User: What are the two starting sequences?

Model: The target is small ribosomal subunit protein bS6 from Eubacteriales: MNQYEIALVVSAQLTDEDRAAVVEQVKNYIVKYEGTIVEVEEWGKRRLAYEIRKQNEGYYYFIKAQSNPTMPVELEKNLRIMMETVLRYLIVREGE

The binder is an antibody Fv with heavy and light chains: VH: EVQLVESGGGLVQPGGSLRLSCAASGFTYSNIATHWVRQAPGKGLEWVASIIPYLAFPSYADSVKGRFTISADTSKNTAYLQMNSLRAEDTAVYYCARSYITLTTSKGRYSLLFAYWGQGTLVTVSS VL: DIQMTQSPSSLSASVGDRVTITCRASQSISNYLAWYQQKPGKAPKLLIYSDSKLQSGVPSRFSGSRSGTDFTLTISSLQPEDFATYYCQQYYSFEGTFGQGTKVEIK

Predicted structure:
């Protein structure tokens, strides 16, 4: 079992409800691929260091999960098609 | 091999501006944090600002918040520090440092561990 | 805000001596403590991270330890190239606070 941290930059153009739904969808993918959610940390709305999709702000989320190495591979496939709502993502294996 | 090269230092009057650059090689862009750490003459080390370029995620020390802006050009593997409203107490050698992103506390913060350092660039703020 | 109190501020030692430098955190920082070496006119160099793990290429005469919020850097047998200023740094919080430094001079 490996530990992972999934960083998400979610569009500030979404309503609070739609933004929450995006985060829940990501969590559901993690669980679908046999990951266990350890912690979700919300850092709120932050000014971006540069413009992404004509936006200067985004909401930052950090999800800690435990899983086998298959989960991040499958999760990334889903995240790549969510780029209109998830402006950026990063999956980091802990201890690397 | 990791290499960091700072540039942009110099002499400037109080209230002036400078832009520092940190060009890097030998890192993968997506899992790297870039930091600015300064050292006033004869003094200790002070963290100034950090960016995770891929995430567009900046952070700042209270002493520079509102005056300094960190940014990145993802295509050039380069980070920048725009310094405005400079004061005499900003006089220092400014080091660029980099780390791989590692597990941090439950606060979700990426590591401020400064594994690799550049040579530094001197900024002098004087009348 | 996490304060790092480093002691001593300076020390003199001879080649071959065992040197000990301490650093105290104002609150728990777990093992998120690093030690850096800085020689005059040079950038700092990471020696130890996670309170006791040696960075690649660092000689084994350097070691780190922790007791609660007290952290210690030890040089088991001081060498001529070890004259430098040493800094501790916590990376538990966003600020990454440094200690004030310990200058190690040859006697």
């Amino acid at each position: 079992m490996n530990q992972y941290e999934i960083a998400l930059v979610v569009s500030a153009q979404l309503t609070d409800e739609d933004r929450a739904a995006v985060v829940e969808q990501v969590k559901n993918y993690i669980v679908k691929y046999e990951g266990t959610i350890v912690e979700v940390e919300e850092w709120g709305k932050r000014r971006l260091a540069y413009e992404i999709r004509k936006q200067n702000e985004g909401y930052y989320y950090f999800i800690k999960a435990q899983s086998n190495p298959t989960m991040p591979v499958e999760l990334e496939k889903n995240l790549r098609i969510m780029m209109e709502t998830v402006l950026r993502y990063l999956i980091v294996r802990e201890g690397e | 091999e990791v290499q960091l090269v700072e540039s942009g230092g110099g002499l400037v009057q109080p209230g002036g501006s400078l832009r520092l650059s940190c060009a890097a090689s030998g890192f993968t862009y997506s899992n790297i944090a870039t930091h600015w750490v300064r050292q006033a003459p004869g003094k200790g080390l002070e963290w100034v600002a950090s960016i995770i370029p891929y995430l567009a995620f900046p952070s700042y020390a209270d002493s520079v918040k509102g005056r300094f802006t960190i940014s990145a050009d993802t295509s050039k593997n380069t980070a920048y520090l725009q310094m405005n409203s400079l004061r005499a107490e900003d006089t220092a050698v400014y080091y660029c440092a980099r780390s791989y992103i590692t597990l941090t506390t439950s606060k979700g913060r990426y590591s401020l561990l400064f594994a690799y350092w550049g040579q530094g660039t001197l900024v002098t703020v004087s009348s | 805000d996490i304060q790092m109190t480093q002691s001593p501020s300076s020390l003199s030692a001879s080649v071959g001596d065992r040197v000990t430098i301490t650093c105290r955190a104002s609150q728990s920082i777990s093992n998120y403590l690093a030690w850096y070496q800085q020689k005059p006119g040079k950038a700092p160099k990471l020696l130890i991270y996670s309170d006791s793990k040696l960075q690649s290429g660092v000689p084994s005469r350097f070691s780190g330890s922790r007791s609660g919020t007290d952290f210690t850097l030890t040089i088991s047998s001081l060498q001529p190239e070890d004259f430098a200023t040493y800094y501790c740094q916590q990376y538990y919080s966003f600020e990454g606070t440094f200690g004030q430094g310990t200058k190690v001079e040859i006697k």

User: Where do they meet?

Model: On the target's strands, around Ala7, Val9, Trp43, Tyr60, Phe62 and Arg88 to Leu90, and along its loop at Leu48 to Tyr50. CDR-H2 supplies most of the starting contacts, joined by CDR-H3 and CDR-L3. Numbering runs sequentially along each chain.

All structures and binding outcomes here are computed predictions, not measurements. Each trial is compared with the reference, the best design up to that point.

User: Tell me whether heavy Leu103Met, in CDR-H3, affects binding.

Model: It isn't predicted to. Leucine lies against target Glu94, whereas the more flexible methionine lies against target Glu5. One nonpolar contact with a glutamate apparently substitutes for another, and the starting design remains the reference.

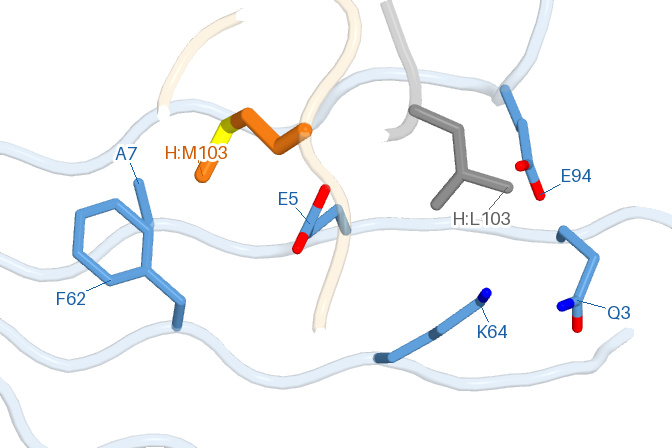
Heavy Leu103Met near target Glu5 and Glu94, with the old side chain gray, the new one orange and target residues blue. In every panel, a dashed line is a polar contact in that particular model; the discussion ignores those that don't recur across predictions.

User: Does heavy Tyr54Ile, in CDR-H2, make a better binder?

Model: Yes, a better one in the prediction. Tyrosine rests on target Arg88, with backbone hydrogen bonds to that residue and target Tyr50. Isoleucine gives these up and settles against target Leu90. A snug contact between aliphatic side chains may be worth more here than the lost bonds. This becomes the reference.

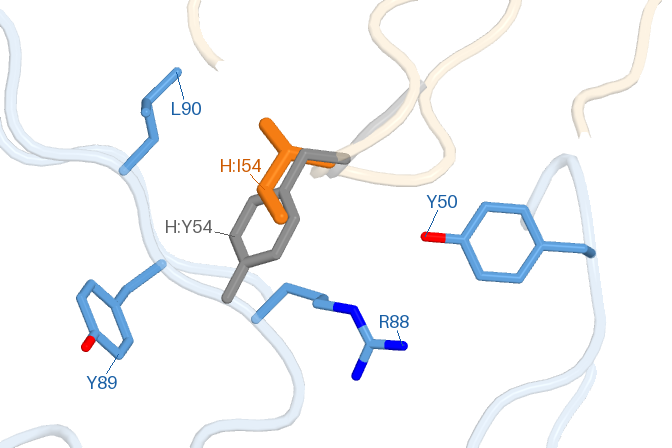
Heavy Tyr54Ile with target Tyr50, Arg88 and Leu90.

User: Is it true that heavy Ile54Val would leave binding unaffected?

Model: Yes, predicted binding is essentially unaffected. Valine is one carbon smaller but still reaches target Leu90, suggesting that either branched side chain serves. The reference keeps isoleucine.

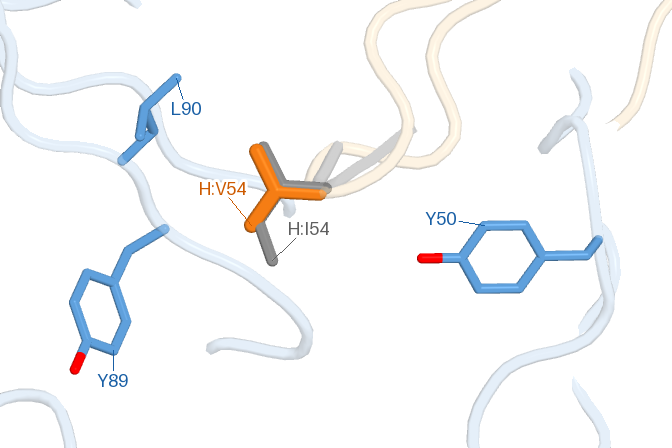
Heavy Ile54Val with target Tyr50, Tyr89 and Leu90.

User: Is binding gained or reduced with heavy Tyr110Ile, in CDR-H3?

Model: Gained, in the prediction. Although Tyr110 touches target Phe62 in the starting design, it has no consistent target contact in the reference, and neither does its replacement in this trial. The new contact is elsewhere, between heavy Ile101 and target Leu90, so removing the ring may let the loop settle differently. The swap is carried forward.

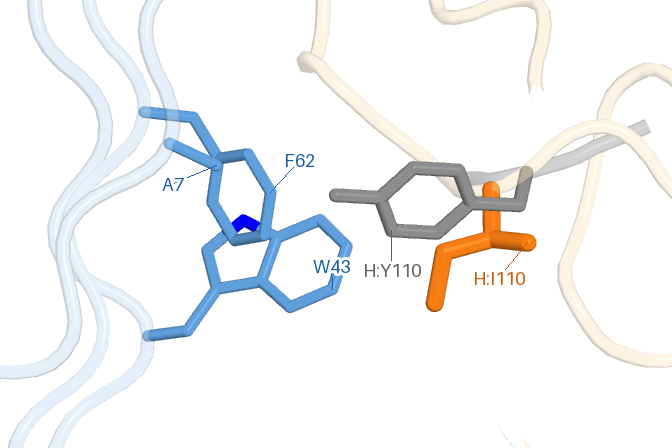
Heavy Tyr110Ile with target Ala7, Trp43 and Phe62.

User: Does heavy Lys107Gly, also in CDR-H3, retain less affinity than the reference?

Model: Yes, it is predicted to retain less. Lysine only grazes target Glu41 and Trp43, and glycine only grazes target Lys64. Heavy Ile54 gains a backbone hydrogen bond to target Arg88, but heavy Ile101 leaves target Leu90. Glycine may loosen the loop, or the positive charge near Glu41 may be missed. Lysine stays.

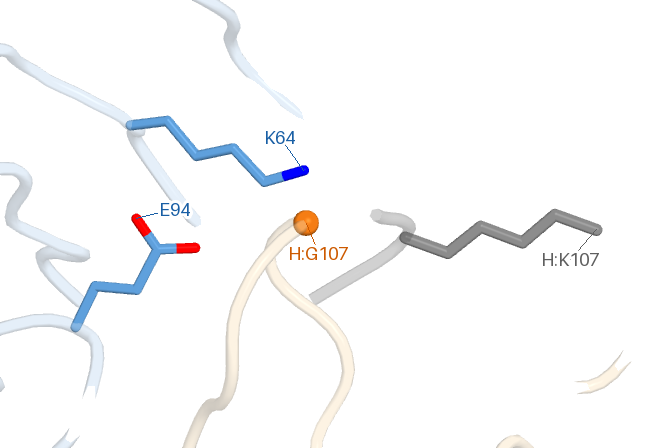
Heavy Lys107Gly with target Lys64 and Glu94, the old binder overlaid on the new pose.

User: What is your verdict on heavy Ile51Thr, in CDR-H2: help, hindrance or neither?

Model: A hindrance to predicted binding. Isoleucine sits against target Ala49, which the smaller, more polar threonine scarcely reaches. That methyl group seems to need a nonpolar partner of sufficient length, and the reference keeps isoleucine.

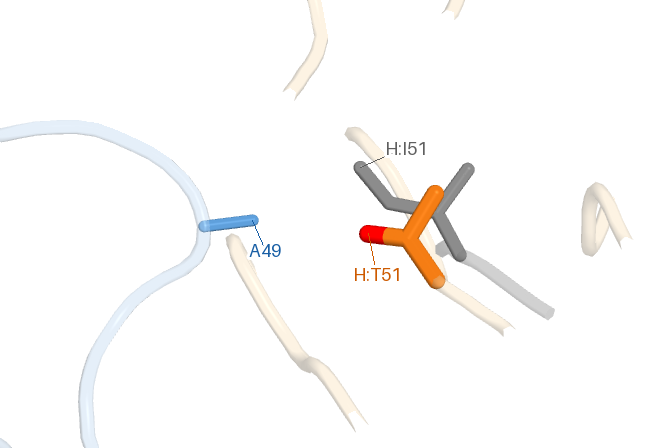
Heavy Ile51Thr with target Ala49.

User: Tell me whether heavy Ala56Gly, in CDR-H2, affects binding.

Model: It seems to: predicted binding weakens sharply. Alanine nestles against target Leu48 and Tyr50, pairs backbone to backbone with target Ala49 and has a backbone hydrogen bond to target Tyr60. With glycine, the complex cannot be placed reliably, so its contacts are unknown. Losing the methyl plausibly costs both packing and loop rigidity. Alanine stays.

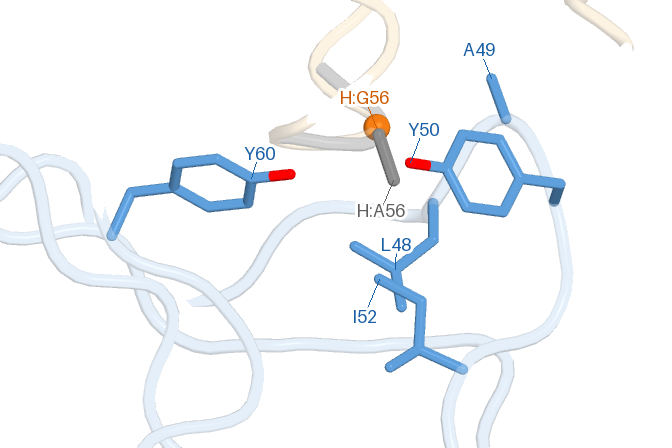
Heavy Ala56Gly with target Leu48, Ala49, Tyr50 and Tyr60.

User: Does heavy Phe57Ser, next along the loop, make a better binder?

Model: No, it is predicted to make a far worse one. Phenylalanine lies against both target Trp43 and Tyr60. Serine still touches Tyr60 and has a backbone hydrogen bond to it, but loses Trp43. Heavy Ile54 also bonds to target Arg88, yet these polar gains apparently cannot replace a ring among aromatic neighbours. The swap is dropped.

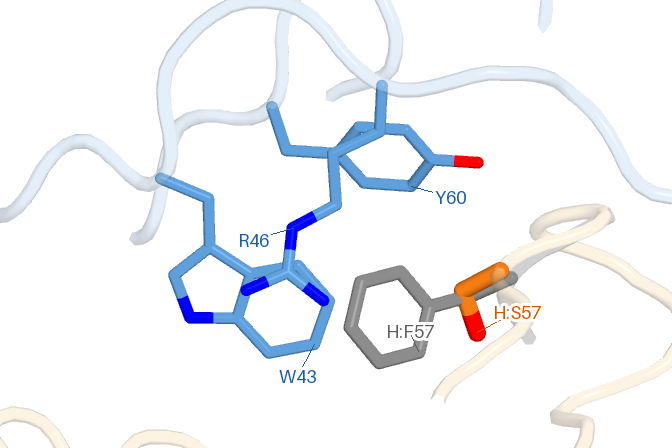
Heavy Phe57Ser with target Trp43, Arg46 and Tyr60.

User: Is it true that heavy Ala56Val would leave binding unaffected?

Model: No, predicted binding would drop steeply. Valine keeps alanine's contacts and adds packing with target Ala49 and Ile52. However, heavy Ile101 loses target Leu90, and heavy Arg109 loses target Trp43. The extra bulk may shift the binder enough to disturb CDR-H3. Together with the glycine trial, this suggests a space sized for one methyl, so alanine remains.

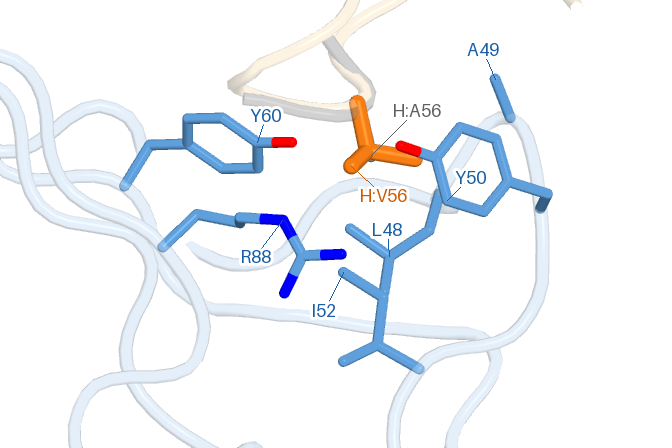
Heavy Ala56Val with target Leu48, Ala49, Tyr50 and Ile52.

User: Is binding gained or reduced with light Phe94Asn, in CDR-L3?

Model: Neither; predicted binding is about unchanged. Phenylalanine touches target Trp43, while asparagine finds no lasting partner, and heavy Ile54 picks up the backbone hydrogen bond to target Arg88. This ring appears less important than heavy Phe57, though both meet the same tryptophan. The reference stands.

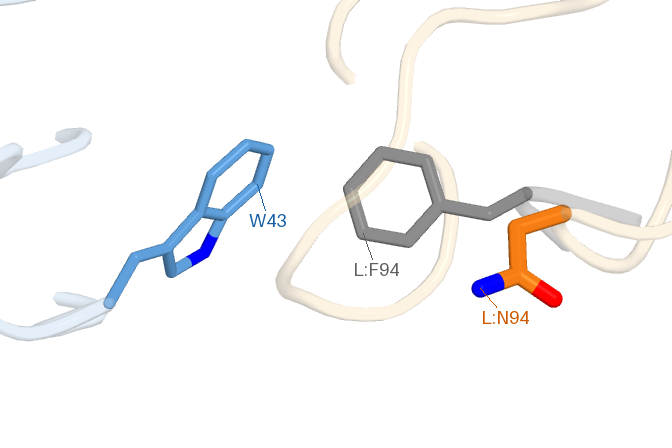
Light Phe94Asn with target Trp43.

User: Does heavy Phe57Trp retain less affinity than the reference?

Model: Yes, less is expected. Tryptophan preserves the contacts with target Trp43 and Tyr60 and also reaches target Arg46, so the contacts alone don't explain the decline. The double ring may fit less comfortably. Phenylalanine, intermediate in size between serine and tryptophan, stays.

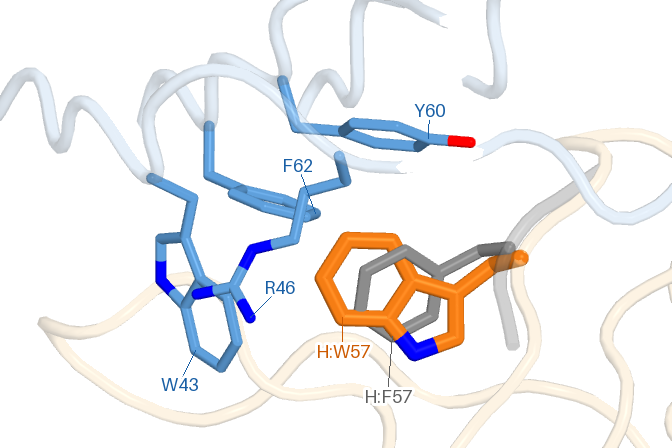
Heavy Phe57Trp with target Trp43, Arg46, Tyr60 and Phe62.

User: How do you judge heavy Pro58Ala, in CDR-H2: help, hindrance or neither?

Model: A help, as modelled. Proline leans on target Ala49, whereas alanine makes a backbone hydrogen bond with target Arg46. Proline's ring restricts the backbone, so removing it may let this stretch adopt a shape suited to that bond. This design becomes the reference.

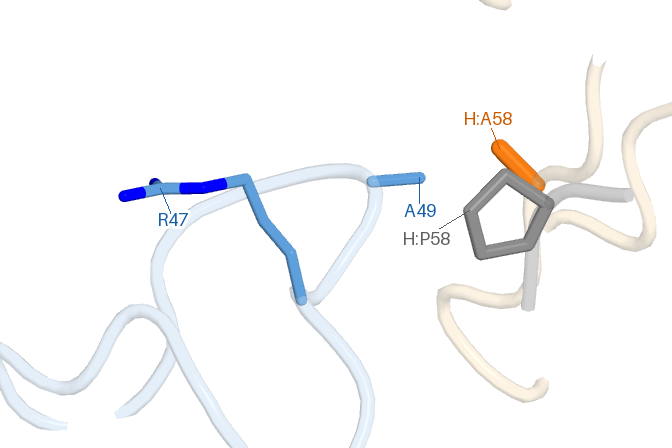
Heavy Pro58Ala with target Arg47 and Ala49.

User: Tell me whether heavy Tyr29Val, in CDR-H1, affects binding.

Model: It doesn't appear to in the prediction. Neither residue keeps in contact with the target, which probably explains why so different a side chain is tolerated. The reference keeps tyrosine.

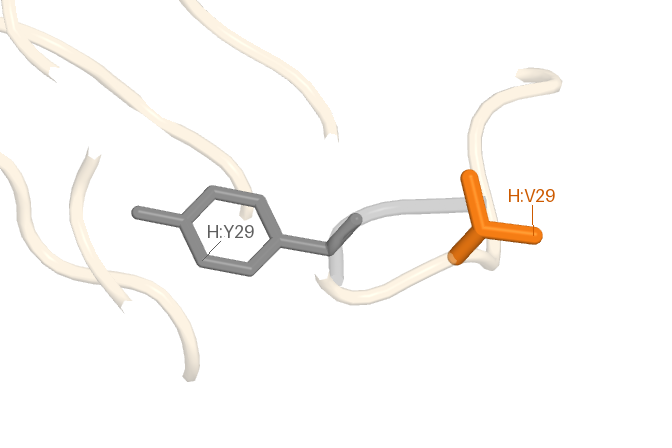
Heavy Tyr29Val, with no target residue near enough to be drawn.

User: Does light Phe94Asn make a better binder now that heavy Ala58 is present?

Model: No, it is again predicted to be about the same. The contact with target Trp43 disappears as before, and this time heavy Leu103 gains one with target Phe62. The ring looks dispensable in both settings, perhaps because other contacts adjust. The swap is not kept.

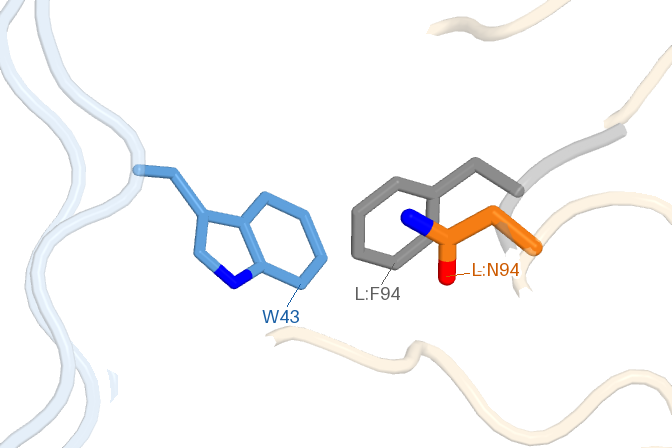
Light Phe94Asn beside target Trp43.

User: Is it true that heavy Ile101Val, in CDR-H3, would leave binding unaffected?

Model: Yes, essentially unaffected as computed. Both side chains meet target Leu90, and with valine present heavy Asn31 rests against it too. As at heavy position 54, this leucine seems to accept either branched partner. Isoleucine stays.

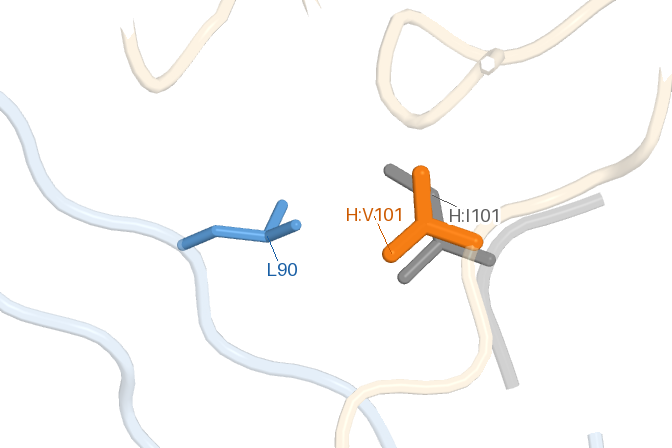
Heavy Ile101Val with target Leu90.

User: Is binding gained or reduced with heavy Leu55Ala, in CDR-H2?

Model: Reduced, and greatly so in the prediction. Leucine fits among target Ala7, Val9, Tyr89 and Leu90. Alanine keeps the backbone hydrogen bond to target Tyr60 but loses all that packing, probably leaving a hydrophobic pocket unfilled. The reference keeps leucine.

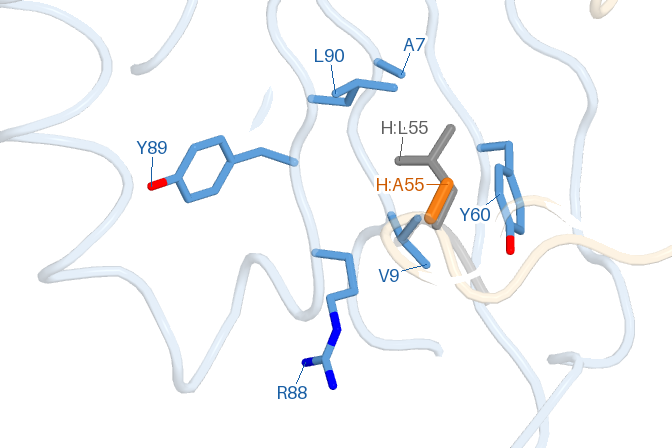
Heavy Leu55Ala with target Ala7, Val9, Tyr60, Tyr89 and Leu90.

User: Does heavy Asn31Gly, in CDR-H1, retain less affinity than the reference?

Model: No, it is expected to retain about the same. Asparagine merely brushes target Leu90, and glycine has no regular contact, so there seems little to lose. The reference is unchanged.

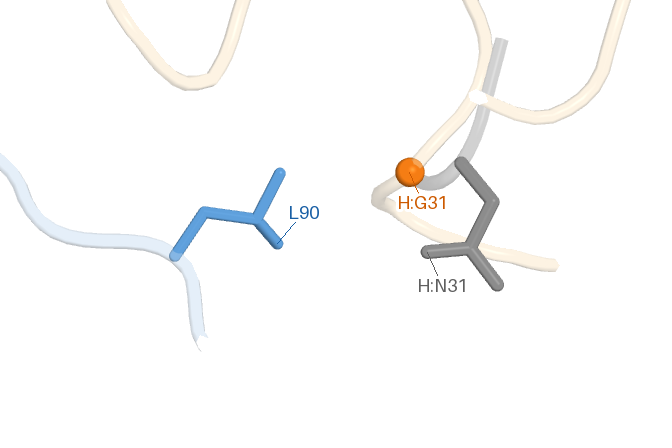
Heavy Asn31Gly with target Leu90.

User: What is your verdict on heavy Leu55Phe: help, hindrance or neither?

Model: A severe hindrance to predicted binding. The ring keeps target Ala7, Val9, Tyr89 and the bond to Tyr60, and adds packing with target Leu8, Tyr60 and Phe62, but loses Leu90. Heavy Ile54 also leaves Leu90, and heavy Ala58 loses its bond to target Arg46. Phenylalanine seems too bulky to enter without displacing its neighbours, just as alanine seems too small. Leucine stays.

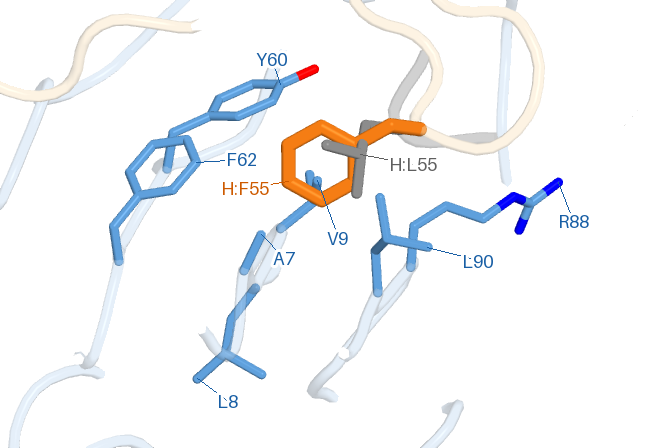
Heavy Leu55Phe with target Ala7, Leu8, Val9, Phe62 and Leu90.

User: Which design comes out best overall?

Model: The one carrying heavy Tyr54Ile, Tyr110Ile and Pro58Ala, which is predicted to bind far better than the start. In its confidently modelled interface, heavy Ile110 does touch target Trp43 and Phe62, and heavy Gly108 has a backbone hydrogen bond to target Glu41.

Its sequence is: VH: EVQLVESGGGLVQPGGSLRLSCAASGFTYSNIATHWVRQAPGKGLEWVASIIPILAFASYADSVKGRFTISADTSKNTAYLQMNSLRAEDTAVYYCARSYITLTTSKGRISLLFAYWGQGTLVTVSS VL: DIQMTQSPSSLSASVGDRVTITCRASQSISNYLAWYQQKPGKAPKLLIYSDSKLQSGVPSRFSGSRSGTDFTLTISSLQPEDFATYYCQQYYSFEGTFGQGTKVEIK

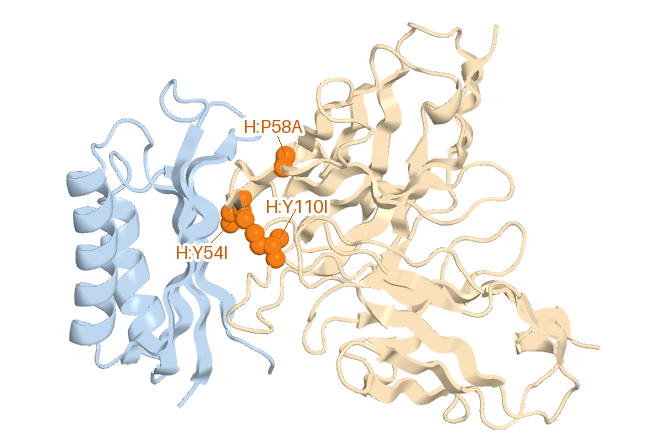
The whole final complex, with the target pale blue, the binder pale orange and side chains that differ from the start as orange spheres.

User: What does this target want from a binder?

Model: The predictions favor a closely fitted CDR-H2, with heavy positions 55 to 57 at its core. They favor leucine at 55 for the pocket around target Ala7, Val9, Tyr89 and Leu90, alanine at 56 against the target's Leu48 to Tyr50 loop, and phenylalanine at 57 against target Trp43 and Tyr60.

Around that core, they favor isoleucine at heavy 51 for target Ala49, isoleucine or valine at heavy 54 and 101 for target Leu90, and alanine over proline at heavy 58, where the backbone can bond to target Arg46. Isoleucine is preferred to tyrosine at heavy 110. Heavy 29, 31 and 103 and light 94 tolerate the swaps tried.

The changes to avoid are threonine at heavy 51, glycine at heavy 107 and, above all, resizing the core. Smaller and larger replacements both weaken predicted binding at each of its three positions, even when the larger side chain touches more of the target.